# Reading an antibody interface on an Archangium aromatase/cyclase

A phenylalanine, flanked by an alanine and a glycine, marks a short loop between two strands of this aromatase/cyclase from Archangium. That loop, a nearby helix and two neighbouring loops formed the site for an antibody Fv. Nothing here was measured: every structure and every effect on binding is a prediction.

Target sequence, possibly one domain of the protein: METSVKNEIVIKQSPDIVYRCCTQVESWPQVFPTCLEVKQNAVNGNTREVIMEMTVSNAFGTNTIRSHRHYEHERQHIQFKMLTVPPQFAGMHGTWSVEPCEGGSRLVVIHTFEPAQPTAQAREELKRNVYVNTDQVLTHLKAWAERN

Starting Fv: VH: QVQLQQSDAELVKPGASVKISCKASGYIFTYFPIHWAKQKPEQGLEWIGYINPYDGETKYNEKFKGKATLTADKSSSTAYMQLNSLTSEDSAVYFCKRSLLGHWGQGTTLTVSS VL: DIQMTQSPASLSVSVGETVTITCRASENVFRNLAWYQQKQGKSPQLLVYAARLLDDGVPSRFSGSGSGTQYSLKINSLQSEDFGSYYCQHGYSFPFTFGGGTRLEIK

Modelled complex:
């Protein structure tokens, strides 16, 4: 049974700049303290399809994760699917969406996942952890995007 | 149901070492790190560090490097914290907990007295 | 290390009163801030995470707020079971430090 977590934040900045912050992942280690390394490479030369590899260090330890990202630049929308997941997950995918709104942009991130141990207790704990990590990331991204 | 059962209270002499255990049940032990915290009477809580049972990775609060050593045994689903060169300042209740925001063990009282 | 300064250290109040406890971080913790309640002789229990979200089963008379370096826990219409100690903790960067605590006592 899949579980979804939605995070959103309003950023006083143009949608184009906010979207760029979401796609220029090479800058993330300088912005997010939990991001130690990141790189992305196009699949077969198609810059809309990338394999991202990111090393994160947080309360769950240090993990290197790989994901496939699909960029829909015209809609300022990113779909992703994890190719590797930390052991508490069976799988994860999601979206990043940038929408214009009064005063700037609304950034919406949805994570959809399956716990490796599909109990109600594991599901609720993982929902809490995904929310906390993503809220911190979005709060940092807001500060970063608004400085430009 | 998730349980973290810690070892019994200890009374030890200064200079000794002690090893506190934290036995996990009700979940897959390698899926979540075990964090440790110290609580002295009249003083708040201090984060000691964590161990990730999946790969053995540890992180320590710098204050506890050299004092605390964290280990885990996958086969018994048990995490351990060893405290070395004990002084009266080490007298406290020590908690293990699953993840930073997760369930807490019941605590282990350590008394160091001469 | 990020220092967490919690105030007041103790507070004597009556059932039915409203209480606010504050936690100041020495640097921005980006809302990665939790509140715990600890009853005498028991382990701490999570009340609030991400600065404002209540853990499951926590009564709605509790609320968390704040951003940047300033965070608060508010208890509306205090109940007898709310007496005990309260701690904040950030989860932003190592080490994950706690505030010094607030003892909430019956007047």
């Amino acid at each position: 049974m899949e579980t979804s977590v939605k995070n959103e934040i309003v950023i006083k900045q143009s949608p184009d700049i906010v979207y760029r912050c979401c796609t220029q992942v090479e800058s993330w280690p300088q912005v997010f303290p939990t991001c130690l390394e990141v790189k992305q490479n196009a699949v077969n030369g198609n810059t809309r399809e990338v394999i991202m590899e990111m090393t994160v260090s947080n309360a769950f330890g240090t993990n290197t994760i790989r994901s496939h990202r699909h960029y829909e630049h015209e809609r300022q929308h990113i779909q992703f699917k994890m190719l590797t997941v930390p052991p508490q997950f069976a799988g994860m995918h999601g979206t990043w969406s940038v929408e214009p709104c009064e005063g700037g942009s609304r950034l919406v991130v949805i994570h959809t996942f399956e716990p490796a141990q599909p109990t109600a207790q594991a599901r609720e704990e993982l929902k809490r952890n995904v929310y906390v990590n993503t809220d911190q990331v979005l709060t940092h991204l807001k500060a970063w995007a608004e400085r430009n | 149901q998730v349980q973290l059962q810690q070892s019994d209270a200890e009374l030890v002499k200064p200079g000794a070492s002690v090893k506190i255990s934290c036995k996990a049940s009700g979940y897959i032990f390698t899926y979540f790190p075990i964090h440790w915290a110290k609580q002295k009477p009249e003083q708040g809580l201090e984060w000691i560090g964590y161990i990730n049972p999946y790969d053995g990775e540890t992180k320590y609060n710098e204050k506890f490097k050299g004092k605390a050593t964290l280990t885990a045994d996958k086969s018994s689903s048990t995490a351990y914290m060893q405290l070395n060169s004990l002084t009266s300042e080490d007298s406290a209740v020590y908690f293990c907990k699953r993840s930073l925001l997760g369930h807490w063990g019941q605590g282990t009282t350590l008394t160091v007295s001469s | 290390d990020i220092q967490m300064t919690q105030s007041p250290a103790s507070l004597s109040v009556s059932v039915g009163e409203t209480v606010t406890i504050t936690c100041r971080a020495s640097e921005n913790v980006f809302r990665n801030l939790a509140w715990y309640q600890q009853k005498q002789g028991k382990s701490p229990q999570l009340l609030v995470y991400a600065a404002r979200l209540l853990d499951d089963g926590v009564p709605s008379r509790f609320s968390g707020s704040g951003s940047g370096t300033q965070y608060s826990l508010k208890i509306n219409s205090l109940q007898s079971e709310d007496f005990g100690s309260y701690y904040c903790q950030h989860g932003y960067s190592f080490p994950f430090t706690f505030g010094g605590g607030t003892r909430l006592e019956i007047k």

Antibody residues carry HC or LC, for heavy or light chain, and are numbered sequentially along each chain. Unprefixed residues are the target's. Each mutant was built on, and compared with, the best design so far, called the template.

At the outset, the heavy chain held the Phe60 loop and reached across to Pro87, Gln88 and the start of the helix. The light chain ran along that helix from Arg128 to His140.

## 1. HC positions 31 and 33

Under HC p.Tyr31Phe/p.Pro33Gly, predicted affinity fell sharply. In CDR-H1, HC Tyr31 had rested against Pro87, Gln88 and Ala116, and HC Pro33 against Phe60. The mutant had no reliable pose. Glycine removes the proline ring and frees the backbone, which may have loosened the loop.

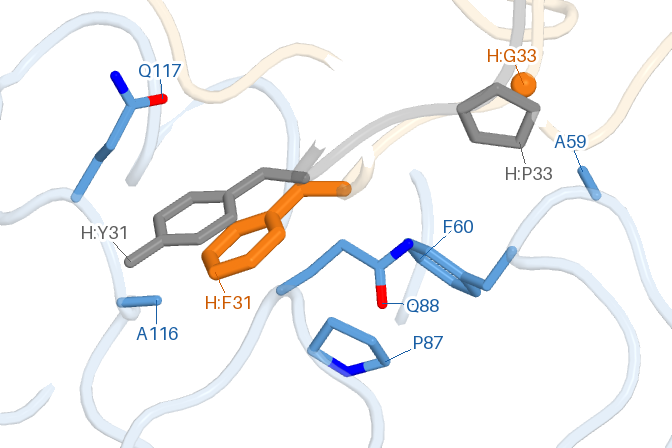
HC p.Tyr31Phe/p.Pro33Gly near Phe60, Pro87 and Gln88, with old side chains gray, new ones orange and target residues blue. Dashes in these pictures mark polar contacts in a single prediction; a bond that most other predictions lack is treated as absent in the text.

## 2. HC 31 and LC 96

Next came HC p.Tyr31Phe with LC p.Phe96Tyr, and the predicted call was reduced binding. HC Phe31 kept the tyrosine's packing partners. In CDR-L3, LC Tyr96 stayed against Ala59 and added a hydrogen bond to its backbone. Those contacts did not explain the loss.

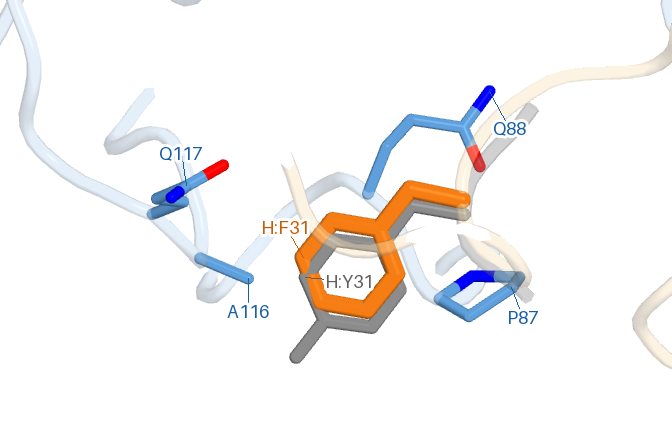
HC p.Tyr31Phe beside Pro87, Gln88, Ala116 and Gln117.

## 3. LC positions 49 and 56

When LC p.Tyr49Thr/p.Asp56Ser was introduced, modelled binding was greatly weakened. The framework residue LC Tyr49 had spanned Arg128 and Val132, a helical turn apart, whereas threonine reached only Arg128. LC Ser56 removed a like-charge pairing with Glu124 but found no lasting partner.

Elsewhere, some contacts appeared, including LC Ala50 on Val132, while LC Tyr92 lost its packing on Gln136 and its hydrogen bond to His140. Losing the broad ring probably cost more than the charge relief returned.

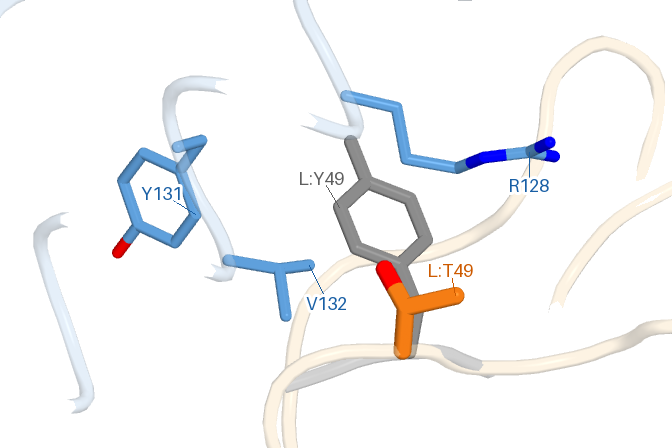
LC p.Tyr49Thr beside Arg128, Tyr131 and Val132.

## 4. LC positions 56 and 92

By the model's reckoning, LC p.Asp56Ser/p.Tyr92Phe was a far weaker binder than the template. LC Tyr92, in CDR-L3, had lain against the target's Pro33, Gln136 and His140 and hydrogen-bonded to the histidine. Phenylalanine lacks the hydroxyl for such bonding. However, the complex could not be placed with confidence, and LC Ser56 had now appeared in two poor mutants, so either change could have mattered.

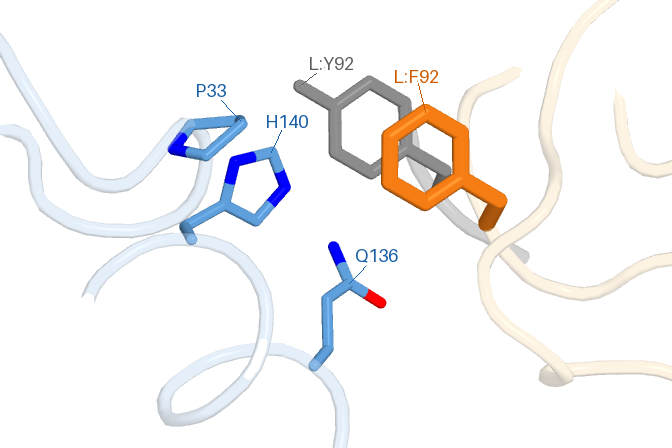
LC p.Tyr92Phe with the target's Pro33, Gln136 and His140.

## 5. HC 27, HC 101 and LC 92

With HC p.Tyr27Arg/p.Leu101Val and LC p.Tyr92Gln, computed affinity dropped steeply. HC Tyr27 had only grazed Gln117, and HC Leu101 in CDR-H3 had leaned on Arg128. Valine shortens that reach, while glutamine at LC 92 gives up the ring but can still hydrogen-bond. No dependable pose emerged to distinguish these effects.

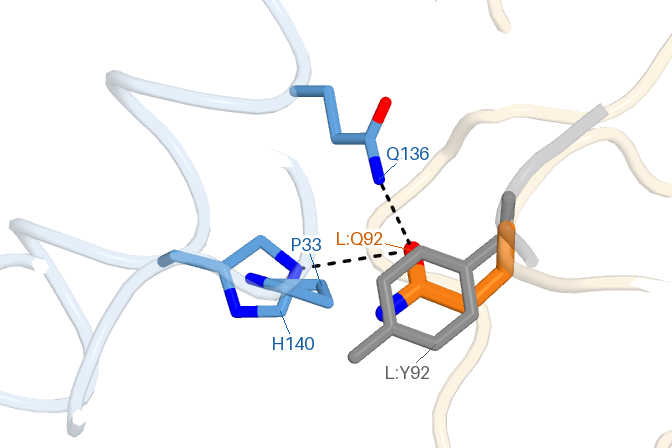
LC p.Tyr92Gln with the target's Pro33, Gln136 and His140.

## 6. HC positions 27, 33 and 57

For HC p.Tyr27His/p.Pro33Phe/p.Glu57Asp, the prediction was reduced binding. In CDR-H2, HC Glu57 had packed against Gly61 and Thr62 and hydrogen-bonded to the threonine's side chain and backbone.

The Fv now docked differently. HC Asp57 formed a salt bridge with Arg20 and touched Gln24, HC Phe33 met Asn148, and HC His27 had no steady partner. A bulky ring replacing proline, or a shorter acid, may have spoiled the original fit around Phe60.

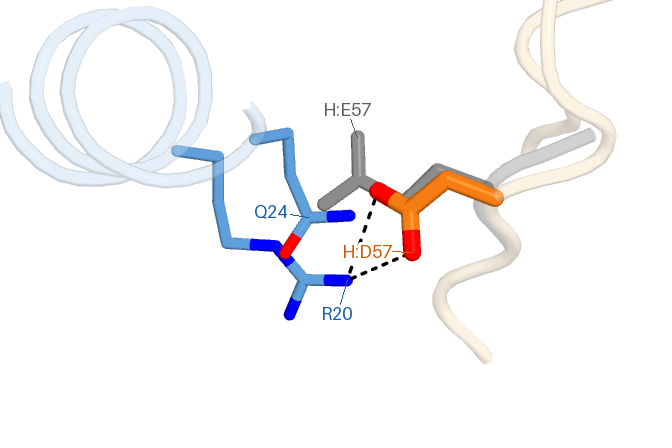
HC p.Glu57Asp near Arg20 and Gln24, with the template laid onto the mutant's pose.

## 7. HC 33, LC 55 and LC 92

Introducing HC p.Pro33Trp with LC p.Asp55Phe/p.Tyr92Phe severely weakened predicted binding. The changes put a large indole where proline had met Phe60, removed the acid in CDR-L2 that paired with Arg128, and again deleted the LC 92 hydroxyl. Any of these could have been costly, and the pose was too uncertain to tell.

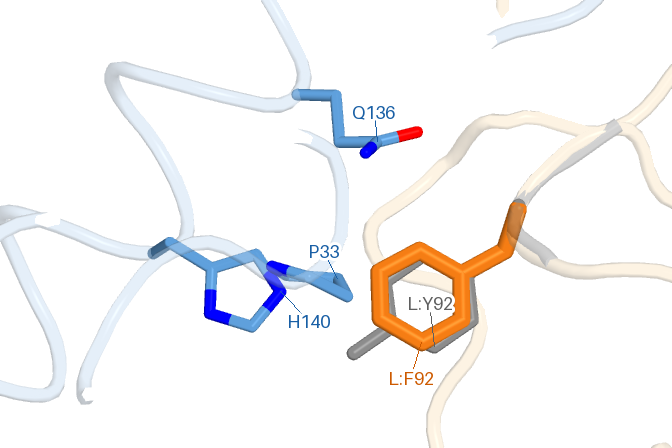
LC p.Tyr92Phe near the target's Pro33, Gln136 and His140, with the mutant laid onto the template's pose.

## 8. HC 99 and LC 92

The model rated HC p.Ser99Asn with LC p.Tyr92Glu a stronger binder than the template. In CDR-H3, HC Ser99 had hydrogen-bonded to Glu125, whereas the asparagine packed against Phe60. LC Glu92 let go of the target's Pro33 but kept its packing and hydrogen bond on His140, and it bonded to Gln136 through both side chain and backbone.

A carboxylate suits these polar neighbours, since both can donate hydrogen bonds, though the gain belonged to the pair of changes. Both entered the template.

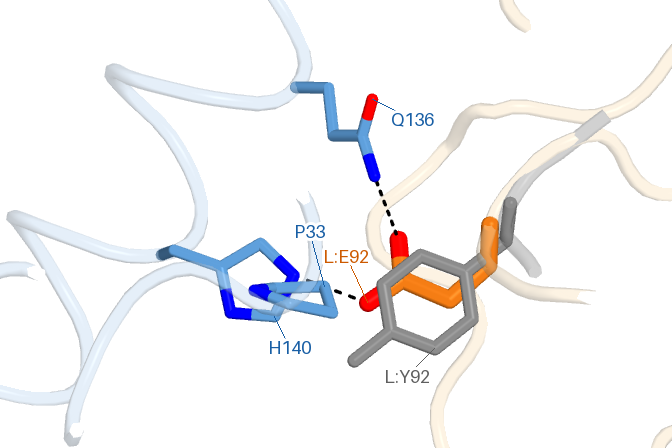
LC p.Tyr92Glu with the target's Pro33, Gln136 and His140.

## 9. HC 31 and LC 30

Under HC p.Tyr31Phe with LC p.Phe30Gly, expected affinity went down. HC Tyr31 by now also reached Gln117, a contact that phenylalanine lost. In CDR-L1, LC Phe30 had covered Thr139 and His140, while glycine merely brushed Thr139. LC Glu92 gained packing on Gln136, but both changed positions offered the target less surface.

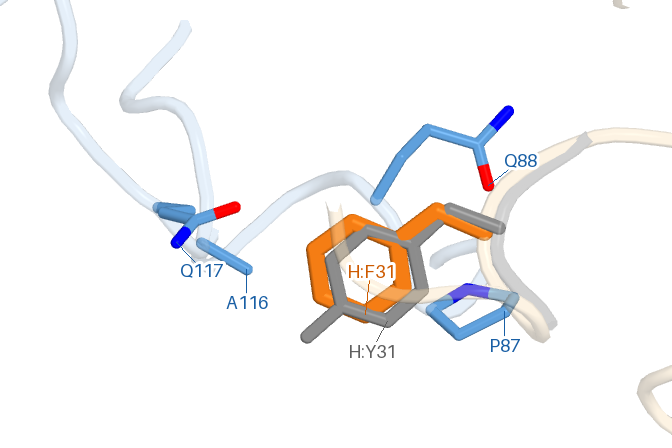
HC p.Tyr31Phe beside Pro87, Gln88, Ala116 and Gln117.

## 10. HC 50 and LC 96

HC p.Tyr50Arg with LC p.Phe96Met drew a prediction of much reduced binding. The rings of HC Tyr50 and LC Phe96 had rested on Gly61 and Ala59, respectively. Arginine only skimmed Ser57, Gly61 and Thr62, and methionine held no stable contact. Packing of HC Glu57 on Thr62 and LC Ala50 on Tyr131 also went, as did the unfavourable approach of LC Asp56 to Glu124. Flexible chains probably cradled these small loop residues less well than rings had.

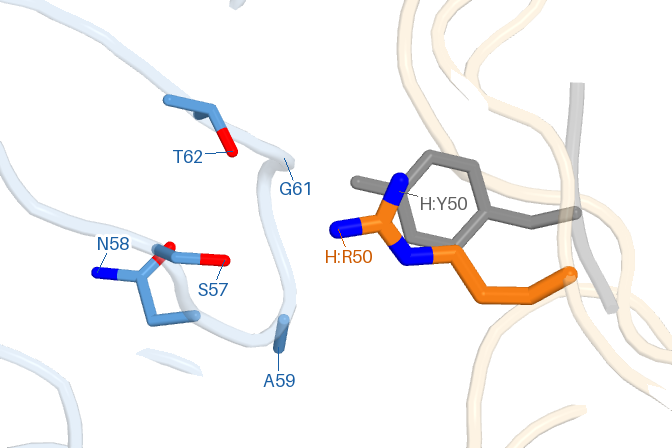
HC p.Tyr50Arg beside Ser57, Asn58, Ala59, Gly61 and Thr62.

## 11. HC 54 and LC 96

When HC p.Tyr54Arg and LC p.Phe96Tyr went into the template, modelled binding improved. In CDR-H2, HC Tyr54 had packed on Pro87. Arginine instead hydrogen-bonded to Asn63 and the Thr62 backbone, a good use of a long chain tipped with donors. LC Tyr96 again bonded to the Ala59 backbone while keeping its packing, and HC Glu57 slipped off Gly61.

Both changes were kept. That LC Tyr96 could feature in an improvement cast suspicion on HC Phe31 in mutant 2.

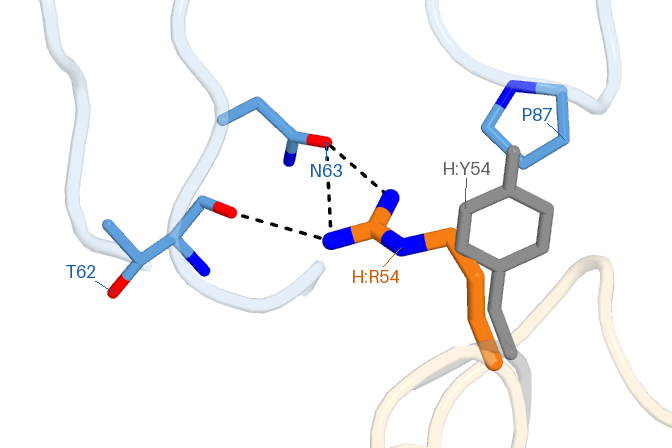
HC p.Tyr54Arg with Thr62, Asn63 and Pro87.

## 12. HC 54 and LC 96

In the model's estimate, HC p.Arg54Gln with LC p.Tyr96Met bound more weakly than the template. Glutamine settled against Pro87, without the arginine's bonds to Thr62 and Asn63. Methionine touched Ala59 this time but could not bond to its backbone. Packing alone seemed a poor substitute for those polar links.

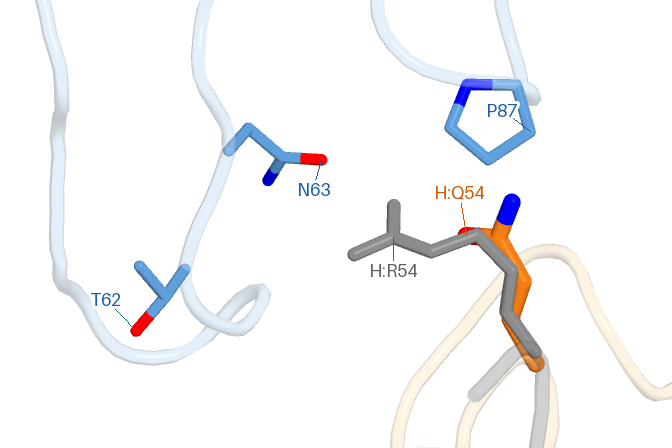
HC p.Arg54Gln with Thr62, Asn63 and Pro87.

## 13. HC 100, LC 30 and LC 53

With HC p.Leu100Phe and LC p.Phe30Gly/p.Leu53Met, predicted affinity went up. In CDR-H3, HC Leu100 had touched Ala59 alone, and the phenylalanine added Phe60. LC Met53 lay on Tyr131 as leucine had, while LC Gly30 again gave up most contact with Thr139 and His140.

Elsewhere, HC Asn99 gained a hydrogen bond to Asn129, and LC Tyr49 reached Tyr131. HC Tyr50 left Gly61, HC Glu57 stopped packing on Thr62, and LC Arg31 lost a bond to Thr139. The new aromatic contact was a plausible source of the gain, although it was never tested alone. All three changes were carried forward, so LC Gly30 was at least tolerable here, pointing again to HC Phe31 in mutant 9.

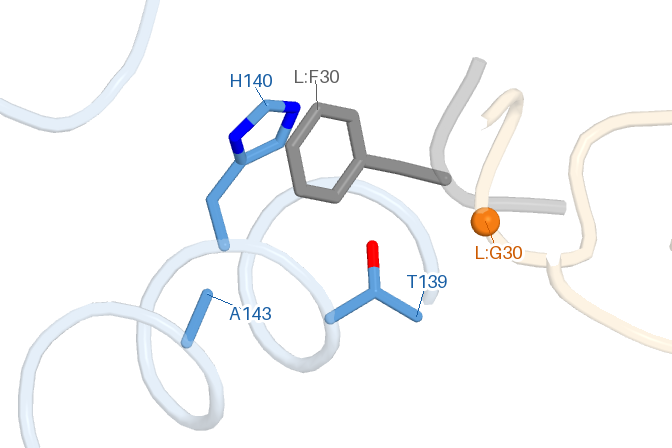
LC p.Phe30Gly beside Thr139, His140 and Ala143.

## 14. HC 31, HC 99 and LC 32

For HC p.Tyr31Pro/p.Asn99Ser with LC p.Asn32Arg, the computed verdict was a large loss of binding. HC Tyr31 had stretched from Pro87 to Gln117, HC Asn99 had touched Phe60 and bonded to Glu125 and Asn129, and LC Asn32 had bonded to Gln136. No credible pose remained. Serine at HC 99 had been compatible with docking at the start, so the backbone-constraining proline and the much longer arginine were likelier causes.

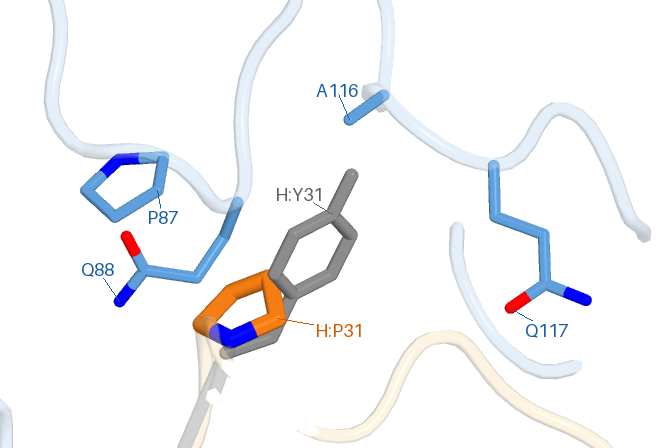
HC p.Tyr31Pro beside Pro87, Gln88, Ala116 and Gln117.

## 15. HC 28, HC 100 and LC 92

Introducing HC p.Ile28Thr/p.Phe100Leu with LC p.Glu92Tyr weakened predicted binding. HC Thr28 scarcely reached Gln117, where isoleucine had packed, and HC Leu100 lost Phe60. LC Tyr92 recovered the target's Pro33 and still bonded to His140, but lacked the glutamate's bonds to Gln136. Renewed packing by HC Tyr50, HC Glu57 and HC Leu101 did not compensate. The result fitted a preference for HC Phe100 and LC Glu92 without isolating either.

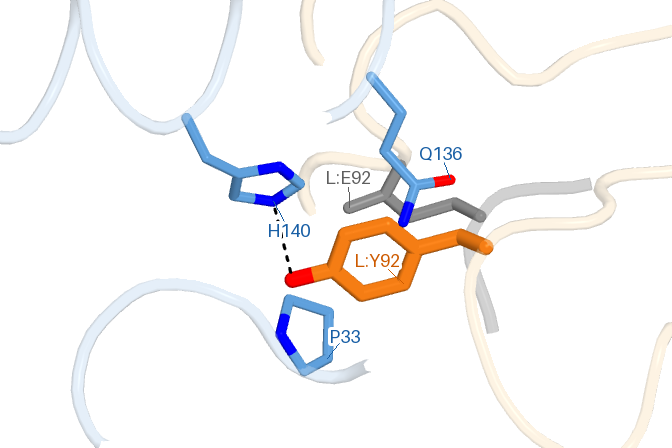
LC p.Glu92Tyr with the target's Pro33, Gln136 and His140.

## The resulting design

Mutant 13 was the best overall, with a confidently modelled interface and predicted binding far better than the starting Fv's. It carried HC p.Tyr54Arg/p.Ser99Asn/p.Leu100Phe and LC p.Phe30Gly/p.Leu53Met/p.Tyr92Glu/p.Phe96Tyr.

Final sequence: VH: QVQLQQSDAELVKPGASVKISCKASGYIFTYFPIHWAKQKPEQGLEWIGYINPRDGETKYNEKFKGKATLTADKSSSTAYMQLNSLTSEDSAVYFCKRNFLGHWGQGTTLTVSS VL: DIQMTQSPASLSVSVGETVTITCRASENVGRNLAWYQQKQGKSPQLLVYAARMLDDGVPSRFSGSGSGTQYSLKINSLQSEDFGSYYCQHGESFPYTFGGGTRLEIK

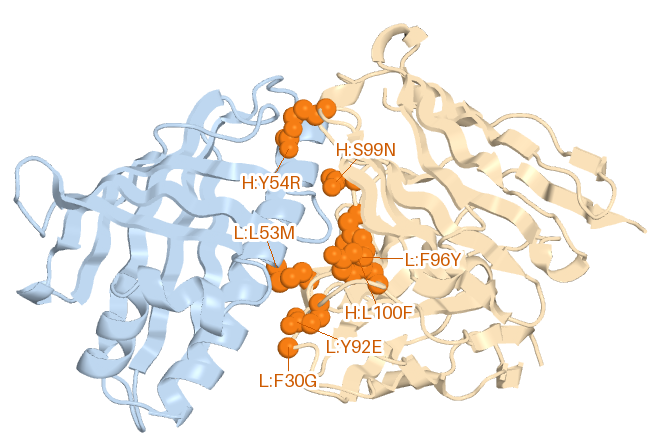
The final complex, with the target pale blue, the Fv pale orange and side chains that differ from the start as orange spheres.

## What this target wants

Because changes always came in groups, these preferences are inferences. Around Ala59 and Phe60, the predictions favoured close packing by HC Pro33, HC Asn99 and an aromatic HC Phe100. They also favoured hydrogen bonds to the target's backbone: HC His35 and LC Tyr96 at Ala59, and the long HC Arg54 and HC Glu57 at Thr62. Tyrosine remained the preferred cover for Pro87, Gln88 and Gln117 at HC 31.

Along the helix, the favoured design paired charges, with HC Arg98 on Glu125, LC Asp55 on Arg128 and LC Arg31 on Asp135. It laid the broad ring of LC Tyr49 over Arg128, Tyr131 and Val132, and offered polar partners further along, LC Asn32 for Gln136 and LC Glu92 for Gln136 and His140. A large side chain at LC 30 was dispensable in that design.

The predictions argued against replacing HC Pro33 or HC Tyr31, shrinking LC Tyr49, putting methionine at LC 96, or using phenylalanine or glutamine at LC 92. Even removing the like-charge pairing at LC Asp56 never came with a predicted gain in the combinations tried.